Designing a minibinder against a YkuS family protein

A leucine on a strand of the target, a YkuS family protein from Clostridiaceae, offers a binder both a backbone to pair with and a nonpolar side chain to cover. Our 93-residue starting minibinder lays its third strand alongside it. All structures and outcomes here come from computation, and none from experiment.

Target sequence: MIISVQDNLKEIILNLESLGYNVHKFSEGIPSDVYIYKDEELGLSNLTSHVKTPERGALLINVDNKSMKEILYSINNRTYSPLF

Starting binder: GKLYLEIKMSKKEARKLRRIIRRFWKKGYKVAVLVALPNGVERLYPKGDVSLKDLKNAENGIDVLAESEKVLKELEKVLKKDKEIKVEVKEEN

A model of the two together, with the target as the first chain:
Amino acid sequence: MIISVQDNLKEIILNLESLGYNVHKFSEGIPSDVYIYKDEELGLSNLTSHVKTPERGALLINVDNKSMKEILYSINNRTYSPLF
Amino acid sequence: GKLYLEIKMSKKEARKLRRIIRRFWKKGYKVAVLVALPNGVERLYPKGDVSLKDLKNAENGIDVLAESEKVLKELEKVLKKDKEIKVEVKEEN
């Protein structure tokens, strides 16, 4: 699982890295399964320009009102996929 | 800002919506679809090949972007032929 995070979300990047996730910044352009962003700073068209994993769609997590715990829950409990 | 379509429908229209979106994609137009999921997250289909399951579950949390305003308005026109598919043109901030 590859995660891309908006470049300026430094605390989220550090926390995910410390937990052992494969994390990249949006600026790296790495095709990812999960994109973590802050809606107040990105428009919809800007966000779509960063998503490069075309085949099954990509999970987008808007962090505007989410704790780190809620972000981790979303990463590990993808909608329409069984937990395990 | 750039224009997009906000779509509201029941799950009964999901198959028709998917068919229309895929028709535009097969004509060679770039059409992206954003669908709402539970837990306040979303899934983006950057090529418009959206799953039927996601459309059925999103119902009123569906946004569509297109490569140009002309393509978007053509898509809006086709979608509005179905009175059970409610379409609004929105502008991103």

That leucine is target Leu60. Each mutant is made from, and compared with, the incumbent, the best design so far.

Problem. Binder Glu42 hydrogen-bonds to target Tyr37 and pairs backbones with Leu60. Binder Asp63 grazes target Leu44, and binder Asn57 has no steady contact. How does changing glutamate 42 to tyrosine, asparagine 57 to leucine and aspartate 63 to alanine affect the design?

Solution. It probably matches the incumbent, which stays. Backbone pairing survives, but the Tyr37 bond goes, as does binder Leu65's contact with target Leu44. The Tyr37 bond may be dispensable.

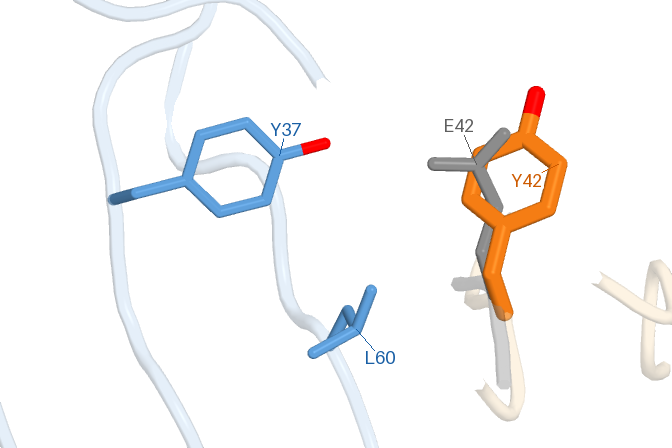
Glutamate 42 to tyrosine near target Tyr37 and Leu60, with the old side chain gray, the new orange and target residues blue. Here and below, any dashes link polar atoms that lie close in one sampled model; the text follows the consensus of the predictions, so the two can differ.

Problem. Imagine changing binder alanine 36 to leucine and aspartate 54 to asparagine, neither in steady contact with the target. How would affinity compare?

Solution. Predicted affinity is lower, and the mutant cannot be placed reliably on the target. The contacts do not explain why.

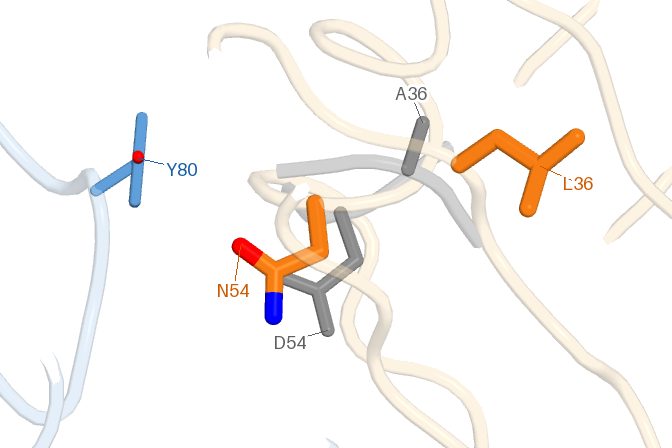
Aspartate 54 to asparagine and alanine 36 to leucine, with target Tyr80.

Problem. Binder Leu44 nestles against target Thr48, Val51 and Leu60 and pairs backbones with Ala58. Binder Tyr45 rests on target Arg56 and Gly57. Does changing leucine 44 to methionine and tyrosine 45 to leucine tighten binding?

Solution. No, predicted binding is weaker, with no dependable pose. Either substitution could disturb the packing.

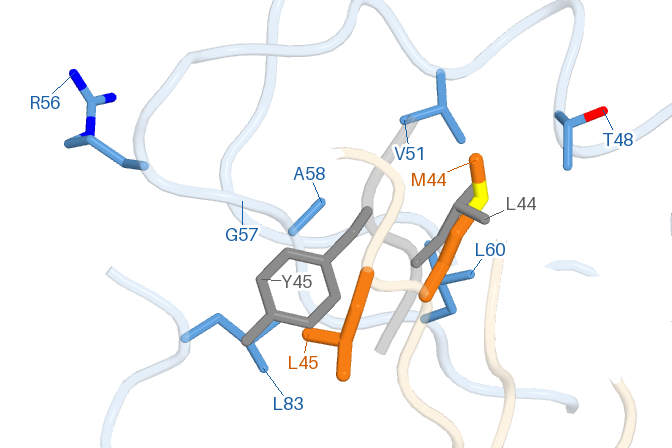
Leucine 44 to methionine and tyrosine 45 to leucine, near target Thr48, Val51, Arg56, Gly57 and Leu60.

Problem. Binder Leu37 lies against target Tyr80, while binder Leu44 covers the patch around target Val51. What is the effect of leucine 37 to phenylalanine with leucine 44 to lysine?

Solution. The mutant probably falls far below the incumbent, and its placement is uncertain. Burying a charge on a largely nonpolar patch is a plausible cause, though the phenylalanine may contribute.

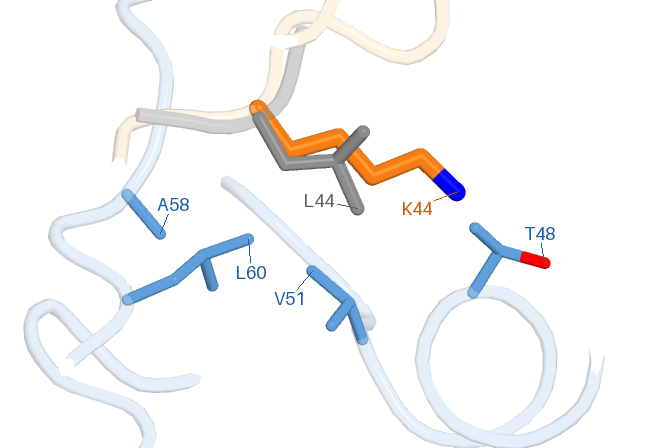
Leucine 44 to lysine, with target Thr48, Val51, Ala58 and Leu60.

Problem. Suppose binder leucine 44, on that same patch, changes to valine, and binder leucine 65, which touches target Leu44, to isoleucine. How would affinity compare?

Solution. Lower affinity is expected, and no clear pose emerges. Valine may be too short, but its effect is not isolated.

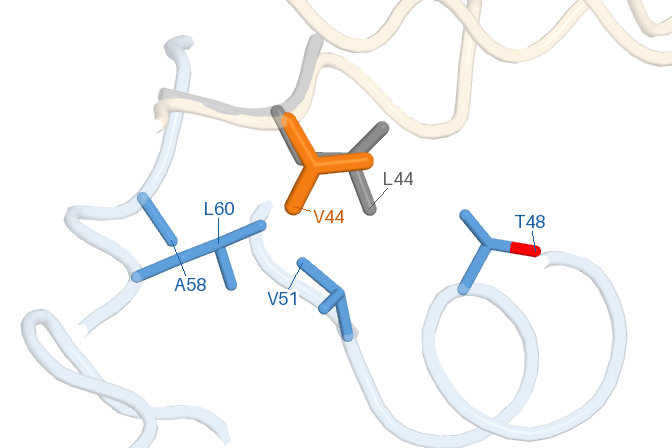
Leucine 44 to valine, with target Thr48, Val51, Ala58 and Leu60.

Problem. Does changing only binder leucine 44 to threonine, opposite target Thr48, Val51 and Leu60, give tighter binding?

Solution. No, modelled binding is weaker and the pose unresolved. Threonine suits strands but is shorter and more polar than leucine, suggesting that this patch needs nonpolar bulk.

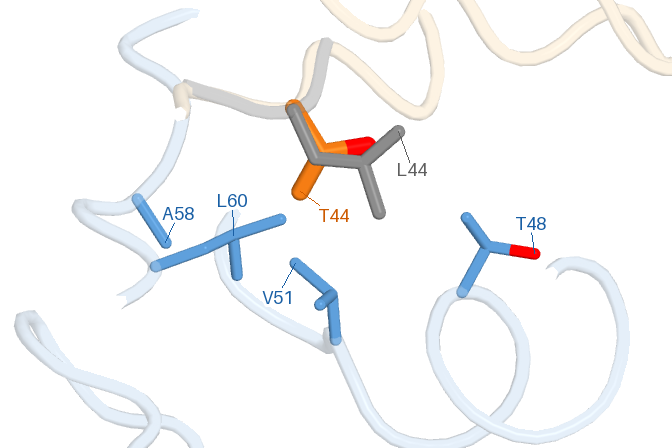
Leucine 44 to threonine, with target Thr48, Val51, Ala58 and Leu60.

Problem. Binder Val41 sits against target Leu59. How does valine 41 to leucine affect the design?

Solution. It probably performs like the incumbent, still the starting design. The leucine also reaches target Ile61 and Ser74, and binder Glu92 meets target Leu44. The added contacts bring no evident gain.

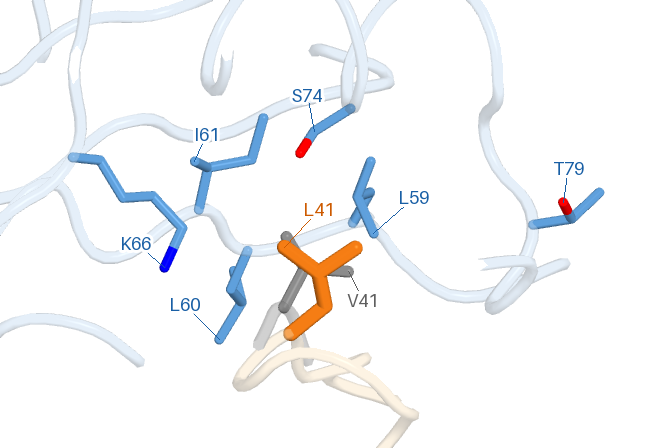
Valine 41 to leucine, near target Leu59, Ile61 and Ser74.

Problem. Imagine changing binder glutamate 42 to glutamine and leucine 44 to tyrosine. The glutamate bonds to target Tyr37, and the leucine covers the Val51 patch. How would affinity compare?

Solution. Predicted affinity is higher, and this mutant becomes the incumbent. Both positions keep their backbone pairing, and binder Tyr44 covers the same patch. The Tyr37 bond goes, and binder Tyr45 leaves target Arg56 and Gly57. Meanwhile, binder Arg43 gains target Arg56 and Ser81, and binder Pro46 meets target Thr53. The larger ring may fill the patch better, though neither substitution is tested alone.

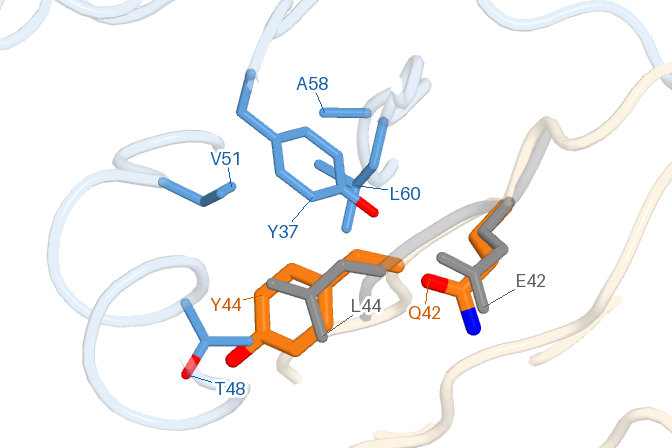
Leucine 44 to tyrosine and glutamate 42 to glutamine, near target Tyr37, Thr48, Val51 and Leu60.

Problem. Binder Arg43 now hydrogen-bonds to the target backbone at Arg56, Ser81 and Pro82 and lies against Ser81 and Leu83. Does arginine 43 to valine tighten binding?

Solution. No, computed binding is far weaker, without a reliable pose. Valine's short side chain cannot donate hydrogen bonds, which likely costs the hold on these loops.

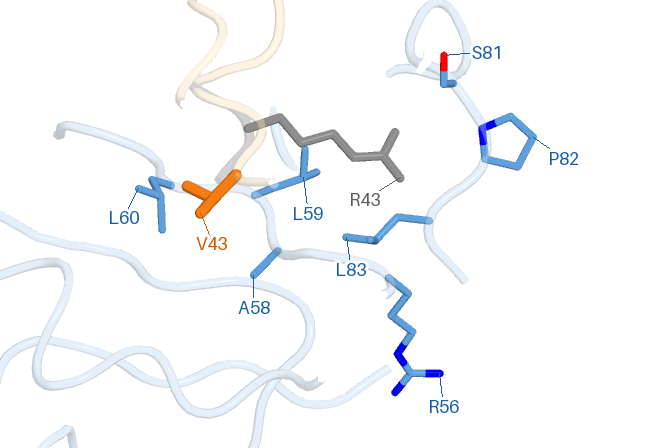
Arginine 43 to valine, laid onto the earlier pose, near target Arg56, Ser81, Pro82 and Leu83.

Problem. Binder Gln42 pairs with target Leu60, binder Tyr44 covers the Val51 patch, and binder Asp54 now bonds to target Ser81. What is the effect of glutamine 42 to valine, tyrosine 44 to phenylalanine and aspartate 54 to asparagine?

Solution. The mutant probably does far worse than the incumbent, and its position is unsettled. The missing hydroxyl, the branched valine or the lost charge could each matter.

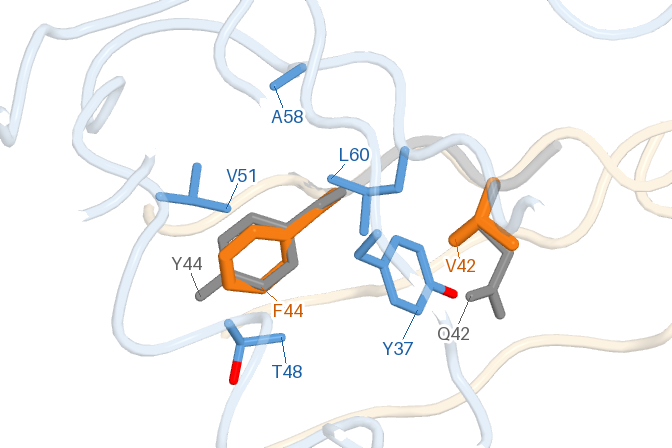
Tyrosine 44 to phenylalanine and glutamine 42 to valine, near target Tyr37, Thr48, Val51 and Leu60.

Problem. Binder Gly40 brushes target Leu60, Asn62 and Lys66, while binder Gln42 holds Leu60 by backbone alone. With glycine 40 to serine and glutamine 42 to methionine, how would affinity compare?

Solution. Higher affinity is predicted, and both substitutions carry forward. The serine's backbone bonds to target Lys66, and the methionine adds side-chain packing on Leu60. A flexible nonpolar chain plausibly suits that leucine, though the serine may share the credit.

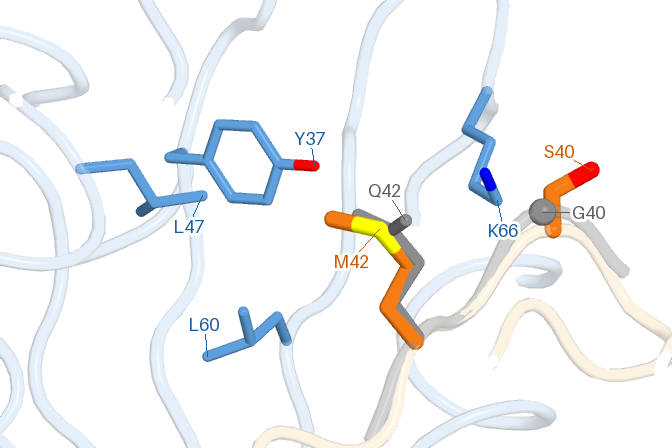
Glutamine 42 to methionine and glycine 40 to serine, with target Tyr37, Leu47, Leu60 and Lys66.

Problem. Binder Asn39, in a loop, lightly touches target Lys66, Tyr73, Ser74 and Asn77. Does asparagine 39 to proline tighten binding?

Solution. No, binding is expected to weaken, although proline settles against target Tyr73, Ser74 and Asn77. Its rigid ring may strain the loop leading into the pairing strand.

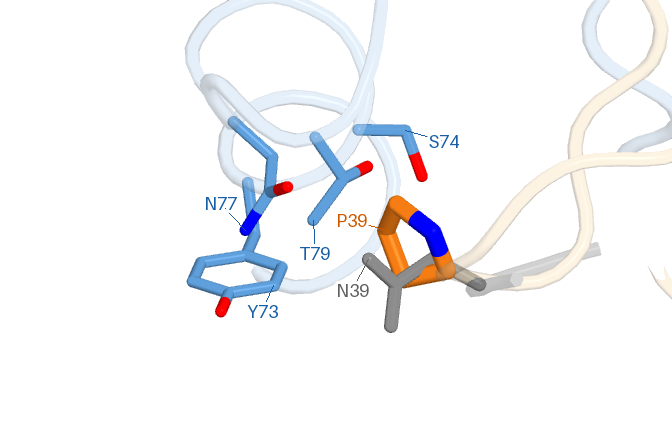
Asparagine 39 to proline, near target Tyr73, Ser74 and Asn77.

Problem. Binder Lys2 skims target Ser45, and binder Val41 rests on target Leu59. How does lysine 2 to glutamine with valine 41 to phenylalanine affect the design?

Solution. It probably trails the incumbent by a wide margin, with no trustworthy pose. Since leucine is tolerated here, the rigid ring may be too bulky, but the glutamine cannot be ruled out.

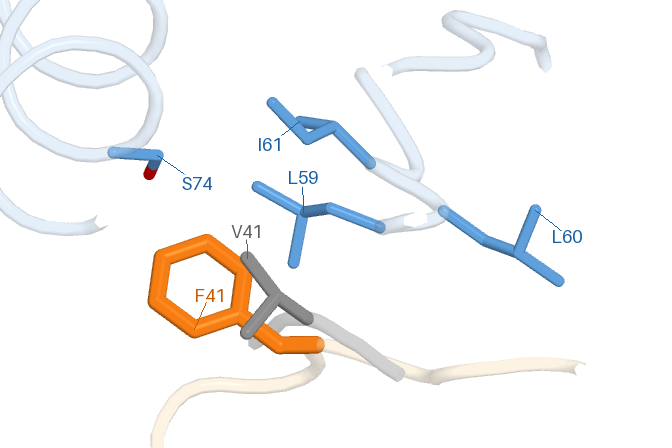
Valine 41 to phenylalanine, with target Leu59, Leu60, Ile61 and Ser74.

Problem. Imagine changing binder methionine 9, a loop residue without steady target contact, to isoleucine. How would affinity compare?

Solution. Modelled affinity is higher, making this the incumbent. The isoleucine has no steady contact either, while binder Leu34 loses target Leu44 and binder Asp54 loses its bond to the target's Ser81 backbone. The contacts leave this gain unexplained.

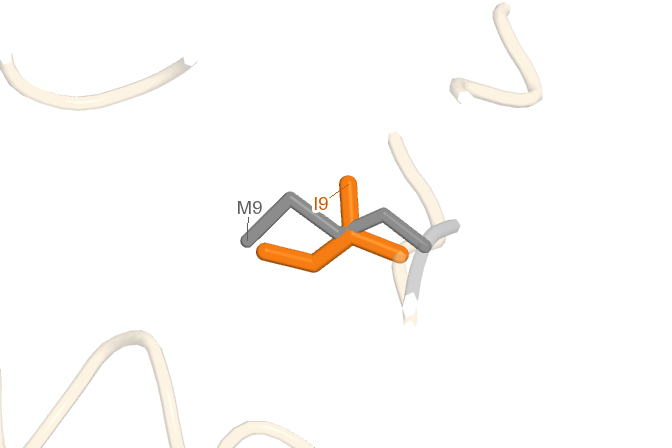
Methionine 9 to isoleucine, with no target residue close enough to draw.

Problem. In this incumbent, binder Arg43 bonds to the backbone of target Ser81 and Pro82 and leans on Ser81 and Leu83. Does arginine 43 to valine tighten binding here?

Solution. No, predicted binding is far weaker, and the binder shifts. Its Val43 now pairs with target Ala58 and its Val41 with target Leu60, while contacts with target Asn62, Lys66 and Tyr80 are lost. Arginine may help keep the strand in register.

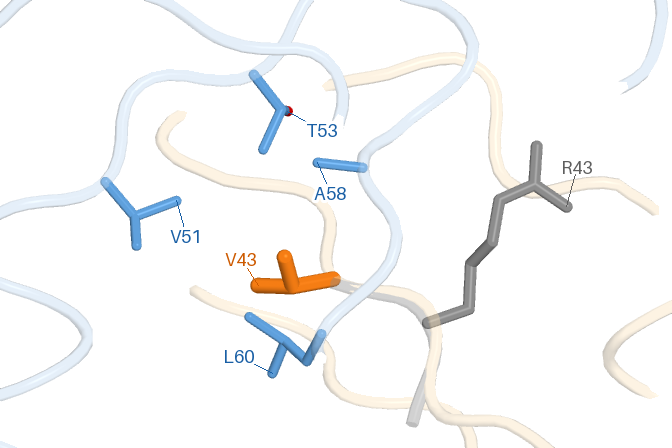
Arginine 43 to valine, with the old binder laid onto the new pose, near target Val51, Thr53, Ala58 and Leu60.

Problem. Binder Glu13, in a helix, has no steady contact, binder Asn39 bonds through its backbone to target Lys66, and binder Asp63 grazes target Leu44. What is the effect of glutamate 13 to arginine, asparagine 39 to aspartate and aspartate 63 to tyrosine?

Solution. The mutant probably outperforms the incumbent and replaces it. Among the new residues, only Asp39 steadily touches the target, keeping the Lys66 bond. Binder Glu92 gains packing on target Leu44, and binder Arg43 loses its bond to target Pro82. Attraction between aspartate and lysine may help, but no substitution is isolated.

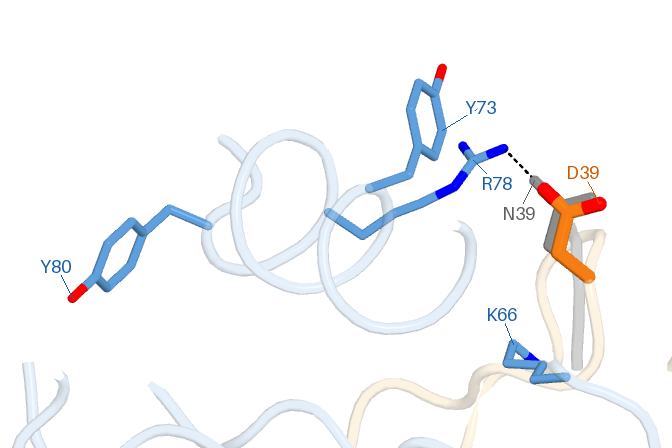
Asparagine 39 to aspartate, with target Lys66, Tyr73, Arg78 and Tyr80.

This last mutant is the best overall, predicted to be far better than the start, with a confidently modelled interface. It carries Ile9, Arg13, Asp39, Ser40, Met42, Tyr44 and Tyr63.

Final binder: GKLYLEIKISKKRARKLRRIIRRFWKKGYKVAVLVALPDSVMRYYPKGDVSLKDLKNAENGIYVLAESEKVLKELEKVLKKDKEIKVEVKEEN

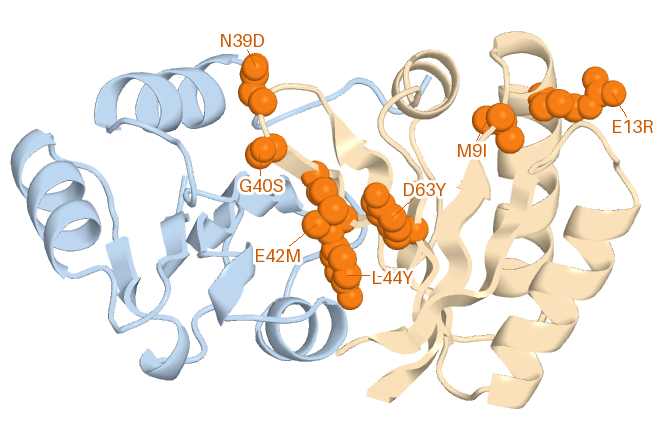
The final complex, with the target pale blue, the binder pale orange and side chains that differ from the start as orange spheres.

The predictions favor a binder whose residues 40, 42 and 44 pair backbones with target Asn62, Leu60 and Ala58. Along that stretch, they favor a modest aliphatic residue at 41 against target Leu59, methionine at 42 over Leu60, arginine at 43 reaching the target loop around Ser81, and tyrosine at 44 across target Thr48, Val51, Thr53 and Leu60. The evidence for arginine is the most direct, since methionine and tyrosine arrive with other substitutions. On the flanks, binder Ser51, Leu52 and Asp54 hold target Ser81 to Leu83, while binder Tyr4, Leu65 and Glu92 meet the helix bearing target Leu44.

In the binder, the predictions argue against valine at 43, proline at 39 and a small polar residue at 44, and, less certainly, against lysine at 44 or an aromatic ring at 41.